Antibody Fv variants against a NifU family protein

The binder covered a mostly helical surface of a NifU family protein from Actinomycetota, where hydrophobic side chains lay among charged ones beside a short loop.

Target sequence: MRRQVEETIEVIRPALQADGGDIVLREVDEETGVVTVTLTGACRSCPASSQTLKAGIERIMRDRIDGITEVVNIDDDAFDAARPGAGASVR

Starting Fv: VH: EVQLVQSGAEVKKPGASVKVSCKASGYSFAGHIIHWVRQAPGQGLEWIGGILPKGGFTFYRRKFQGRVTMTADTSTSTVYMELSSLRSEDTAVYYCARNLYIWTGFEYWGQGTLVTVSS VL: DVQVTQSPSSLSASVGDRVTITCRSSESTYDPRYGNSLSWYLHKPGKAPQLLIYEASRRASGVPDRFSGSGSGTDFTLTISSLQPEDFATYYCQQHHGLRSTFGQGTKVEIK

Computed backbone of the complex, before any changes:
């Protein structure tokens, strides 16, 4: 599971970097299928919310990797607050 | 600044293939996904699929799986969409489009390419 | 697969009217994790679609403030506060689900 998660991150990383972002893998819980990441480097002119990025990454992983259930981001509030025009976080 | 310029109109017979090009400029081509969307006469917009040019990673709507192939040429900043085994129902305007940013709305669109399939 | 349904399919309105269009996404489960990944477009014949709203409520560059979006989860709304002559068009919502997306069937806004 962890190796497949790492491979999937490397496939999508160029698209995140093109928007000025990046992703750091923190943990893969192979029993629950929960993947923990840190999203870094917000898009300076058109930043995605952490929820939008997280939902997209989660869907990609669930489509490619059996047993993945959820992707969570460490400190969504800090990420969302850093982007231009940020509204209140939806949680 | 960001521009997507598509190849010209095509007329094809049923059973043939068509290959539409989309040349990009004004941004870093390799890291931005290009999507394809079509609109048949009297119909709504229909998402076909997309390609991430770096690495050639493709993803297609299930309906088109097996009939569509997308490729990218980073040396010319051009994406191609090939649709095979054409039917009259494939008559449509085909658009390439790019996200505003990843996994969100399509801000940048090509001018459209009319593909007509008639016997 | 995700299905996206707009309501109404068409409407007639006058310049100055408030117009409301709804978009409902069918999820295989009711999953709030896909919440705000919805876009709205304006489309006129012979032109490419124009992005109006992304992330459910954020206006794209150059889009007038009479356009607003709201909603989350599976139910979303586009509102035009005071319809202008250039706003007679077909409107589409688009649900994003990872790299894939699904358009609604469209809502045609016509002159009354």
């Amino acid at each position: 599971m962890r190796r497949q998660v790492e491979e999937t991150i490397e496939v999508i990383r160029p698209a995140l970097q093109a928007d000025g972002g990046d992703i750091v893998l923190r943990e893969v819980d192979e029993e629950t299928g929960v993947v923990t990441v840190t999203l870094t480097g917000a898009c300076r002119s058109c930043p995605a919310s952490s929820q939008t990025l997280k939902a997209g990454i989660e869907r990609i992983m669930r489509d490619r990797i059996d047993g993945i259930t959820e992707v969570v981001n460490i400190d969504d509030d800090a990420f969302d607050a850093a982007r231009p025009g940020a509204g209140a976080s939806v949680r | 600044e960001v521009q997507l310029v598509q190849s010209g109109a095509e007329v094809k017979k049923p059973g043939a293939s068509v290959k539409v090009s989309c040349k990009a400029s004004g941004y870093s081509f390799a890291g931005h996904i290009i999507h394809w969307v079509r609109q048949a006469p009297g119909q709504g917009l229909e998402w076909i699929g997309g390609i991430l040019p770096k690495g050639g990673f493709t993803f297609y709507r299930r309906k088109f799986q097996g009939r569509v192939t997308m490729t990218a040429d980073t040396s010319t900043s051009t994406v191609y969409m090939e649709l095979s085994s054409l039917r009259s129902e494939d008559t449509a305007v085909y658009y390439c489009a790019r996200n505003l940013y990843i996994w969100t709305g399509f801000e940048y669109w090509g001018q459209g390419t009319l593909v007509t399939v008639s016997s | 697969d995700v299905q996206v349904t707009q309501s109404p399919s068409s409407l007639s309105a006058s310049v100055g009217d408030r117009v409301t269009i709804t978009c409902r996404s069918s999820e295989s489960t009711y999953d709030p994790r896909y919440g705000n990944s919805l876009s709205w477009y304006l489309h006129k014949p012979g032109k490419a679609p124009q992005l109006l709203i992304y992330e459910a409520s954020r206006r794209a560059s150059g889009v007038p403030d009479r356009f607003s979006g709201s909603g989350s989860g599976t139910d979303f709304t586009l509102t035009i506060s005071s319809l202008q002559p250039e706003d007679f068009a077909t409107y589409y919502c688009q649900q994003h689900h990872g790299l894939r997306s699904t358009f609604g069937q469209g809502t045609k806004v016509e002159i009354k």

All structures and binding outcomes were computed, not measured. Residues were numbered sequentially along each chain, without an antibody numbering scheme. Each mutant was built on and compared with the current lead, initially the starting Fv.

Mutant 1. Heavy-chain K54I replaced a CDR-H2 lysine that rested against target P14. It ranked far worse. No reliable pose emerged, so a need for lysine's flexibility or polar tip could only be inferred.

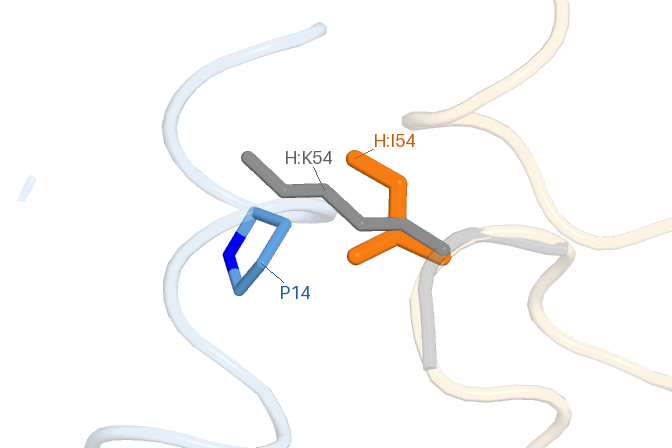
Heavy-chain K54I overlaid on the earlier pose near target P14, with the old side chain gray, the new one orange and target residues blue. Only one of the repeated predictions is pictured each time, with dashes for its possible hydrogen bonds; only those that persist from model to model count as bonds in the text.

Mutant 2. Light-chain R100L changed a CDR-L3 arginine that grazed target D63. The substitution was predicted to weaken binding. The pose was uncertain, but losing a positive charge near the aspartate was a plausible cause.

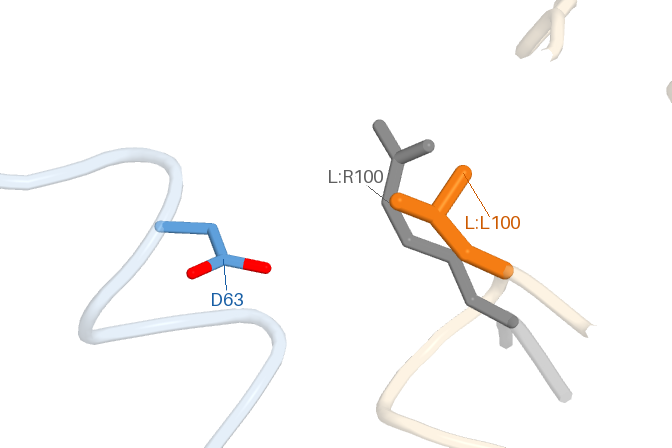
Light-chain R100L with target D63.

Mutant 3. Heavy-chain G31E added a side chain in CDR-H1, where glycine had lightly touched target P14, A15 and A18. It came out behind in the prediction, without a dependable pose. A carboxylate probably suited this nonpolar patch poorly.

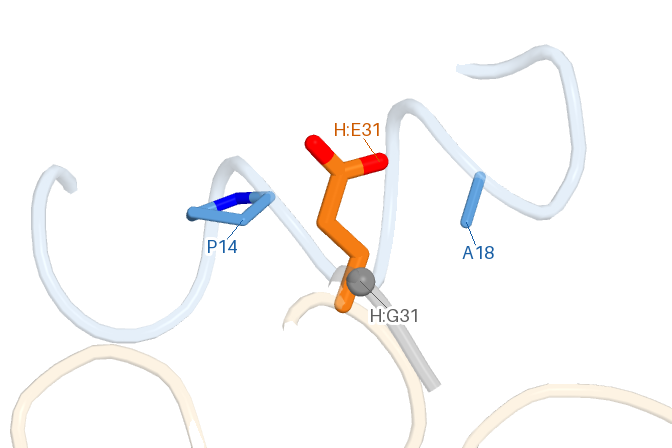
Heavy-chain G31E with target P14 and A18.

Mutant 4. Heavy-chain Y101F removed the hydroxyl from a CDR-H3 tyrosine that lay against target C46, P47 and A48 and hydrogen-bonded to the P47 backbone. It ranked about the same and was not kept. Phenylalanine retained the loop packing and added target D19 and L53, perhaps offsetting the loss of the hydrogen bond and of a salt bridge between light-chain R33 and target E58.

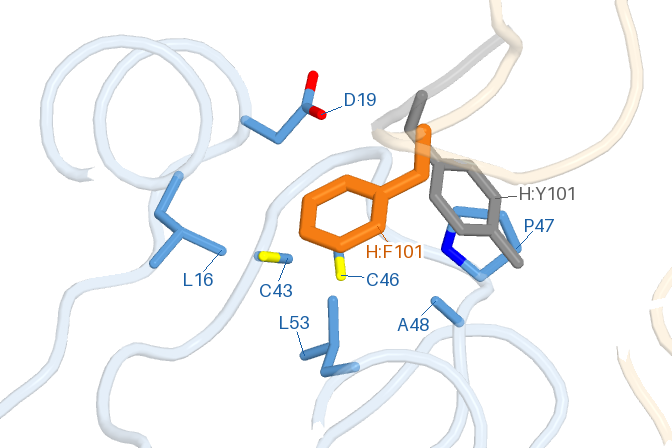
Heavy-chain Y101F with target D19, C46, P47, A48 and L53.

Mutant 5. Heavy-chain F57I exchanged the CDR-H2 ring on target V11 for a branched side chain. This was expected to reduce affinity sharply. The binder could not be placed reliably; isoleucine may have lacked the ring's reach and flat surface.

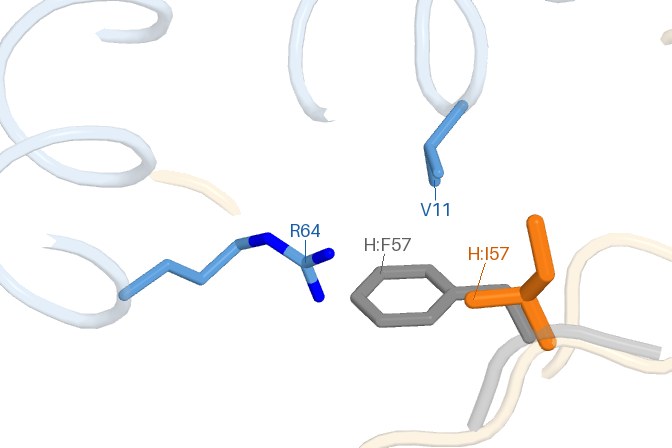
Heavy-chain F57I overlaid near target V11 and R64.

Mutant 6. Light-chain G98N altered a CDR-L3 glycine that skimmed target G56 and R59. The mutant fell far behind in the prediction. With no settled pose, crowding against the helix and strain in the loop were both possible explanations.

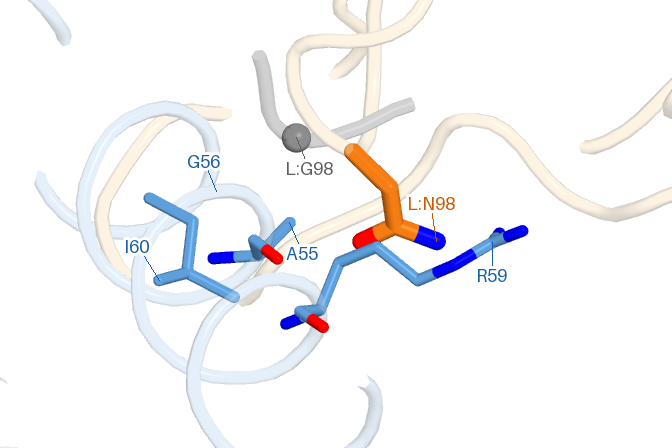
Light-chain G98N overlaid near target G56 and R59.

Mutant 7. Light-chain H97Q replaced the neighboring histidine, which had marginal contact with target R59. It was predicted to bind far worse and gave no trustworthy pose. So faint a contact did not explain so large a loss.

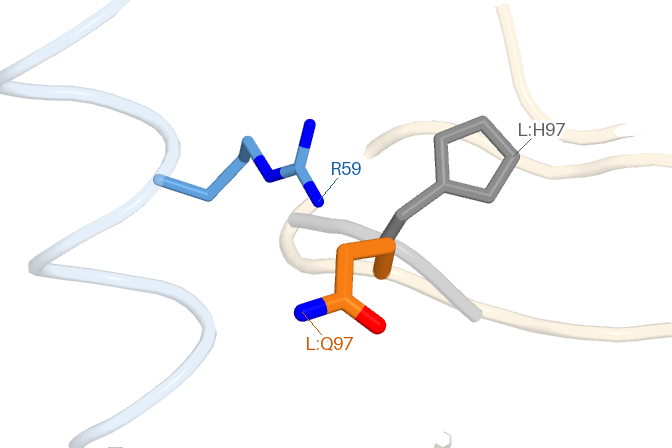
Light-chain H97Q with target R59.

Mutant 8. Heavy-chain I102T was combined with light-chain N36F+G98E. The isoleucine had contacted target A15 and L16, with a backbone hydrogen bond to D19; the asparagine had no stable partner, and the glycine brushed target G56 and R59. The combination ranked worse. Its pose was unresolved, and no single substitution could be blamed.

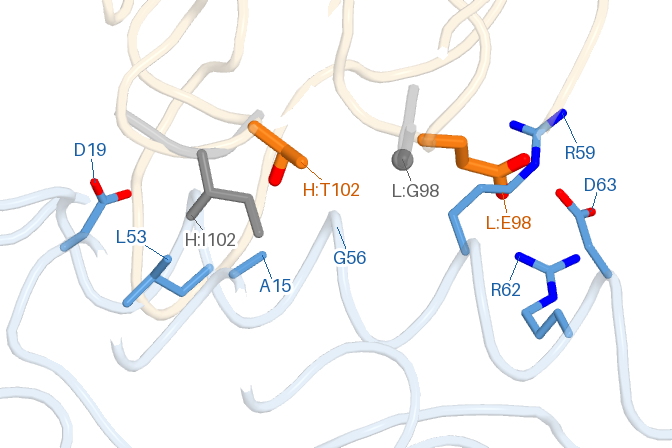
Heavy-chain I102T and light-chain G98E overlaid near target A15, D19, G56 and R59.

Mutant 9. Light-chain L99P put proline in place of a CDR-L3 leucine that leaned on target I60. It was predicted to strengthen binding greatly and became the current lead. Proline kept that contact, and light-chain R100 gained a salt bridge to target D63, although it also approached the like-charged R59. Heavy-chain Y101 lost its hydrogen bond to target P47 and its contact with A48. Proline's restricted backbone may have held CDR-L3 in a shape favoring the new bridge.

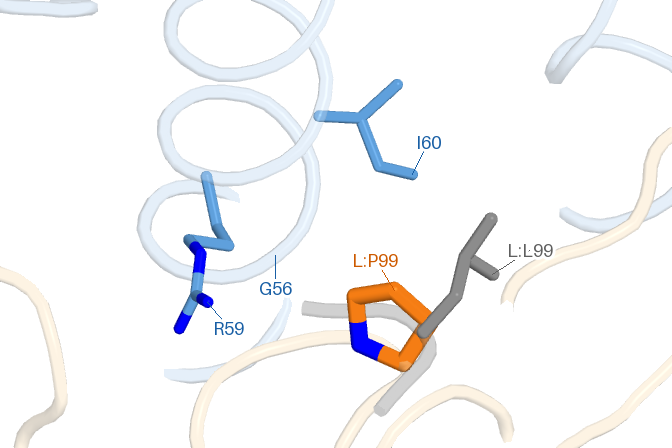
Light-chain L99P with target G56, R59 and I60.

Mutant 10. Light-chain E55R reversed the charge of a CDR-L2 glutamate that touched target A48 and hydrogen-bonded to T52 and the S49 backbone. It ranked far worse, and no clear pose was found. Arginine presumably could not replace the carboxylate as a hydrogen-bond acceptor.

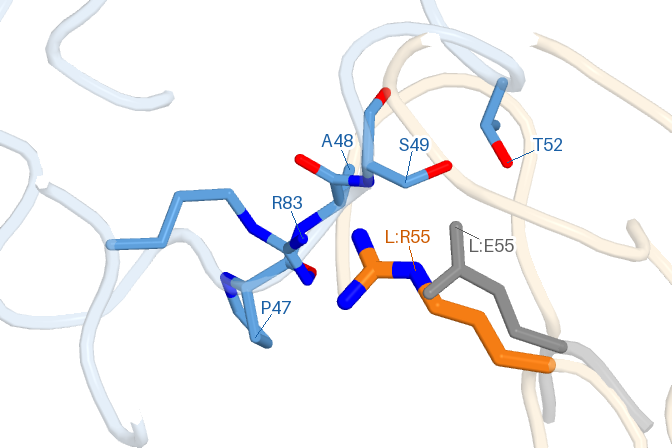
Light-chain E55R overlaid near target A48, S49, T52 and R83.

Mutant 11. Heavy-chain W103F shrank the CDR-H3 aromatic seated on target T52, L53, G56 and I60. It came out ahead in the prediction and became the current lead. Phenylalanine retained all these partners. Heavy-chain Y101 gained contact with target D19, and light-chain E55 and P99 settled against target T52 and R59, respectively, while heavy-chain L52 left target A15. The smaller ring may have let neighboring loops sit closer.

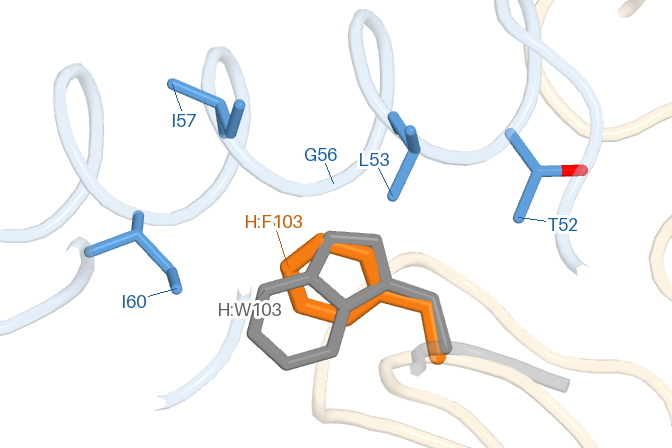
Heavy-chain W103F with target T52, L53, G56, I57 and I60.

Mutant 12. Heavy-chain K54I recurred in the current lead, where lysine lay along target V11 and P14 and hydrogen-bonded to the E10 backbone. Predicted binding was again much weaker. Isoleucine kept both nonpolar contacts but lost the hydrogen bond, suggesting that lysine's amino group mattered. Elsewhere, heavy-chain F103 lost target T52, and heavy-chain T104 reached target A48.

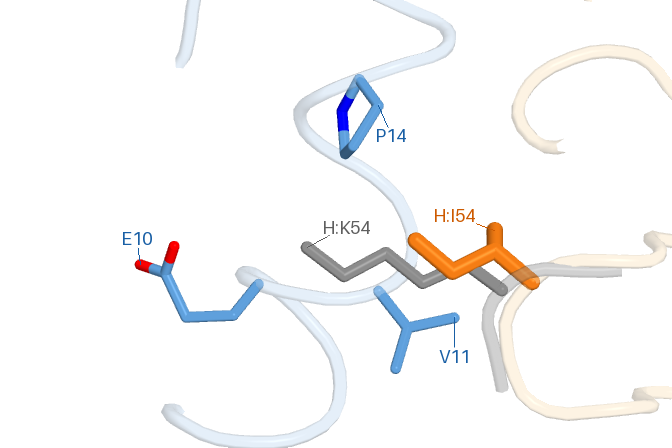
Heavy-chain K54I with target E10, V11 and P14.

Mutant 13. Light-chain G98Y placed a ring where glycine just reached target G56. The mutant ranked far worse. Tyrosine only grazed target G56 and R59. Although CDR-H3 gained contacts with target L16 and C46, heavy-chain F57 and F59 came off target I60, and light-chain E55 lost its packing against target T52. Together with G98N, this suggested that the loop accommodated a side chain poorly here.

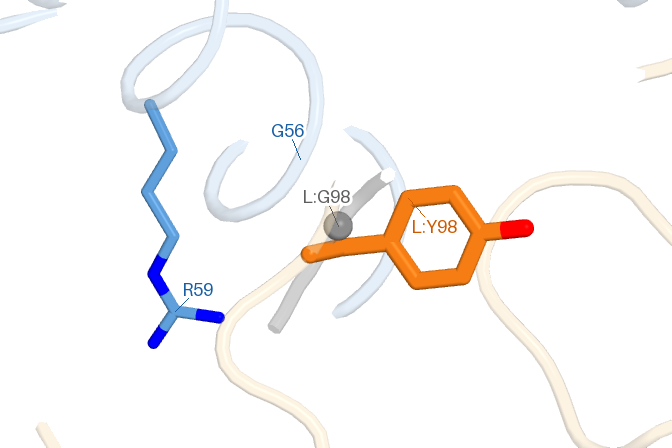
Light-chain G98Y with target G56 and R59.

Mutant 14. Heavy-chain F57Y+Y101F came with light-chain E55R. The old phenylalanine had contacted target T8, V11, I60 and R64, the tyrosine target D19 and P47, and the glutamate target S49 and T52. The set was expected to reduce affinity greatly. The pose shifted, leaving none of the new residues in stable contact. E55R was a likely contributor given its result alone, but F57Y was never isolated.

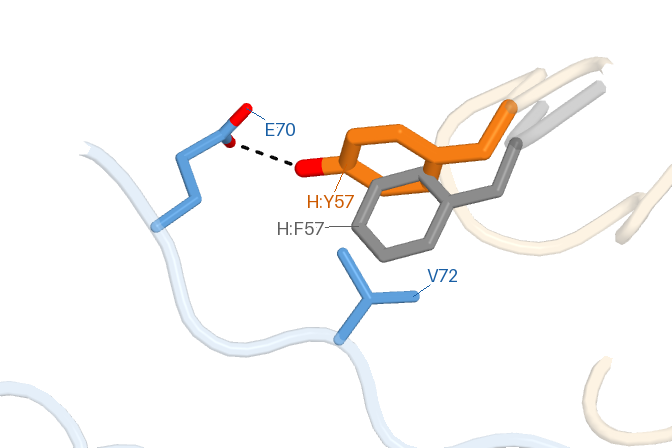
Heavy-chain F57Y in an overlay with target E70 and V72.

Mutant 15. Heavy-chain G31L accompanied light-chain R33G+Y34I. The glycine had skimmed target P14 and A15. In CDR-L1, the arginine had a backbone hydrogen bond to target Q51 and a salt bridge to E58 but sat near R62, while the tyrosine grazed target A55. The mutant was predicted to bind better and became the current lead. Leucine covered target P14 and A18, whereas both new light-chain residues only brushed target A55. Light-chain D31 gained a salt bridge to target R59, heavy-chain I102 traded target A15 for L16, and heavy-chain T104 met target A48. Added nonpolar contact or eased repulsion may have helped, but the substitutions were not tested separately.

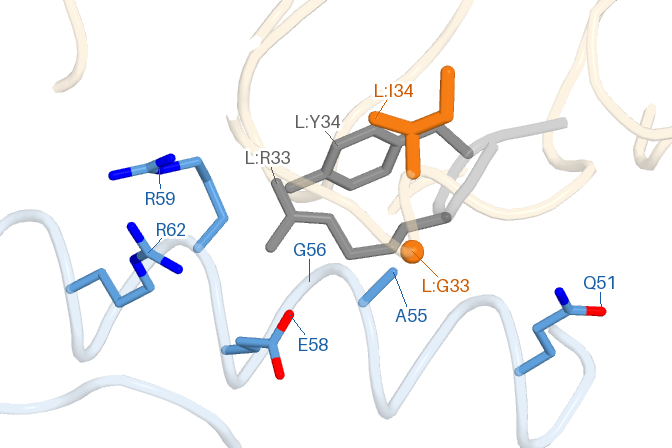
Light-chain R33G+Y34I with target Q51, A55, E58, R59 and R62.

Mutant 16. Heavy-chain I102F enlarged a CDR-H3 residue that rested on target L16 and hydrogen-bonded through its backbone to target D19. It came out behind in the prediction. Phenylalanine kept both interactions and added target A15, but heavy-chain L31 lost target A18, perhaps because the ring crowded the site.

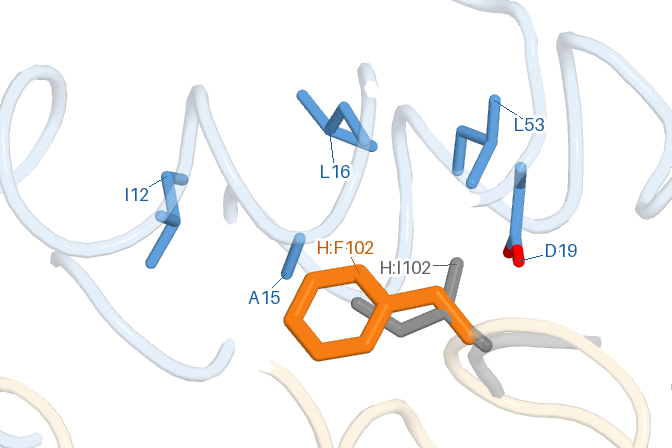
Heavy-chain I102F with target A15, L16 and D19.

Mutant 15 was the best overall and ranked far better than the start, with a confidently predicted interface. It carried heavy-chain G31L+W103F and light-chain R33G+Y34I+L99P.

Final Fv: VH: EVQLVQSGAEVKKPGASVKVSCKASGYSFALHIIHWVRQAPGQGLEWIGGILPKGGFTFYRRKFQGRVTMTADTSTSTVYMELSSLRSEDTAVYYCARNLYIFTGFEYWGQGTLVTVSS VL: DVQVTQSPSSLSASVGDRVTITCRSSESTYDPGIGNSLSWYLHKPGKAPQLLIYEASRRASGVPDRFSGSGSGTDFTLTISSLQPEDFATYYCQQHHGPRSTFGQGTKVEIK

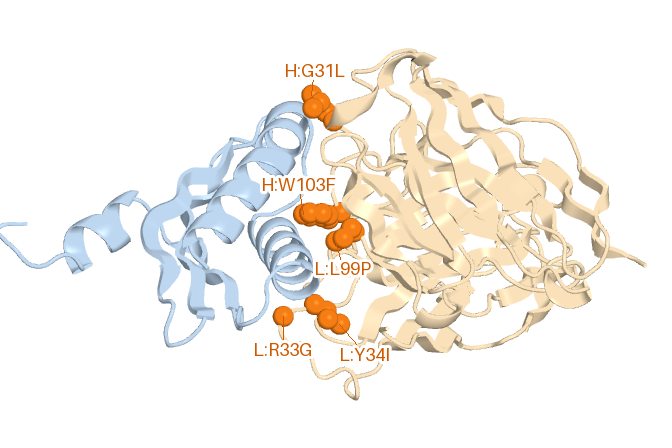
The final complex, with the target pale blue, the binder pale orange and side chains differing from the start as orange spheres.

The predictions favored a hydrophobic center of well-fitted side chains. On the heavy chain, this meant F103 against target T52, L53, G56 and I60, F57 across target V11, I60 and R64, I102 on target L16, and tyrosine or phenylalanine at 101 by target P47. Heavy-chain L31 on target P14 and A18 was supported only in combination. Light-chain CDR-L3 did best with H97, G98 and P99 along the target helix bearing R59 and I60.

Around that center, the predictions favored matched polar groups: heavy-chain lysine at 54 near target E10, V11 and P14, light-chain glutamate at 55 for target S49 and T52, and light-chain arginine at 100 for target D63. They argued against removing or reversing those charges, adding a side chain at light-chain 98, or placing glutamate at heavy-chain 31, isoleucine at heavy-chain 57 or phenylalanine at heavy-chain 102.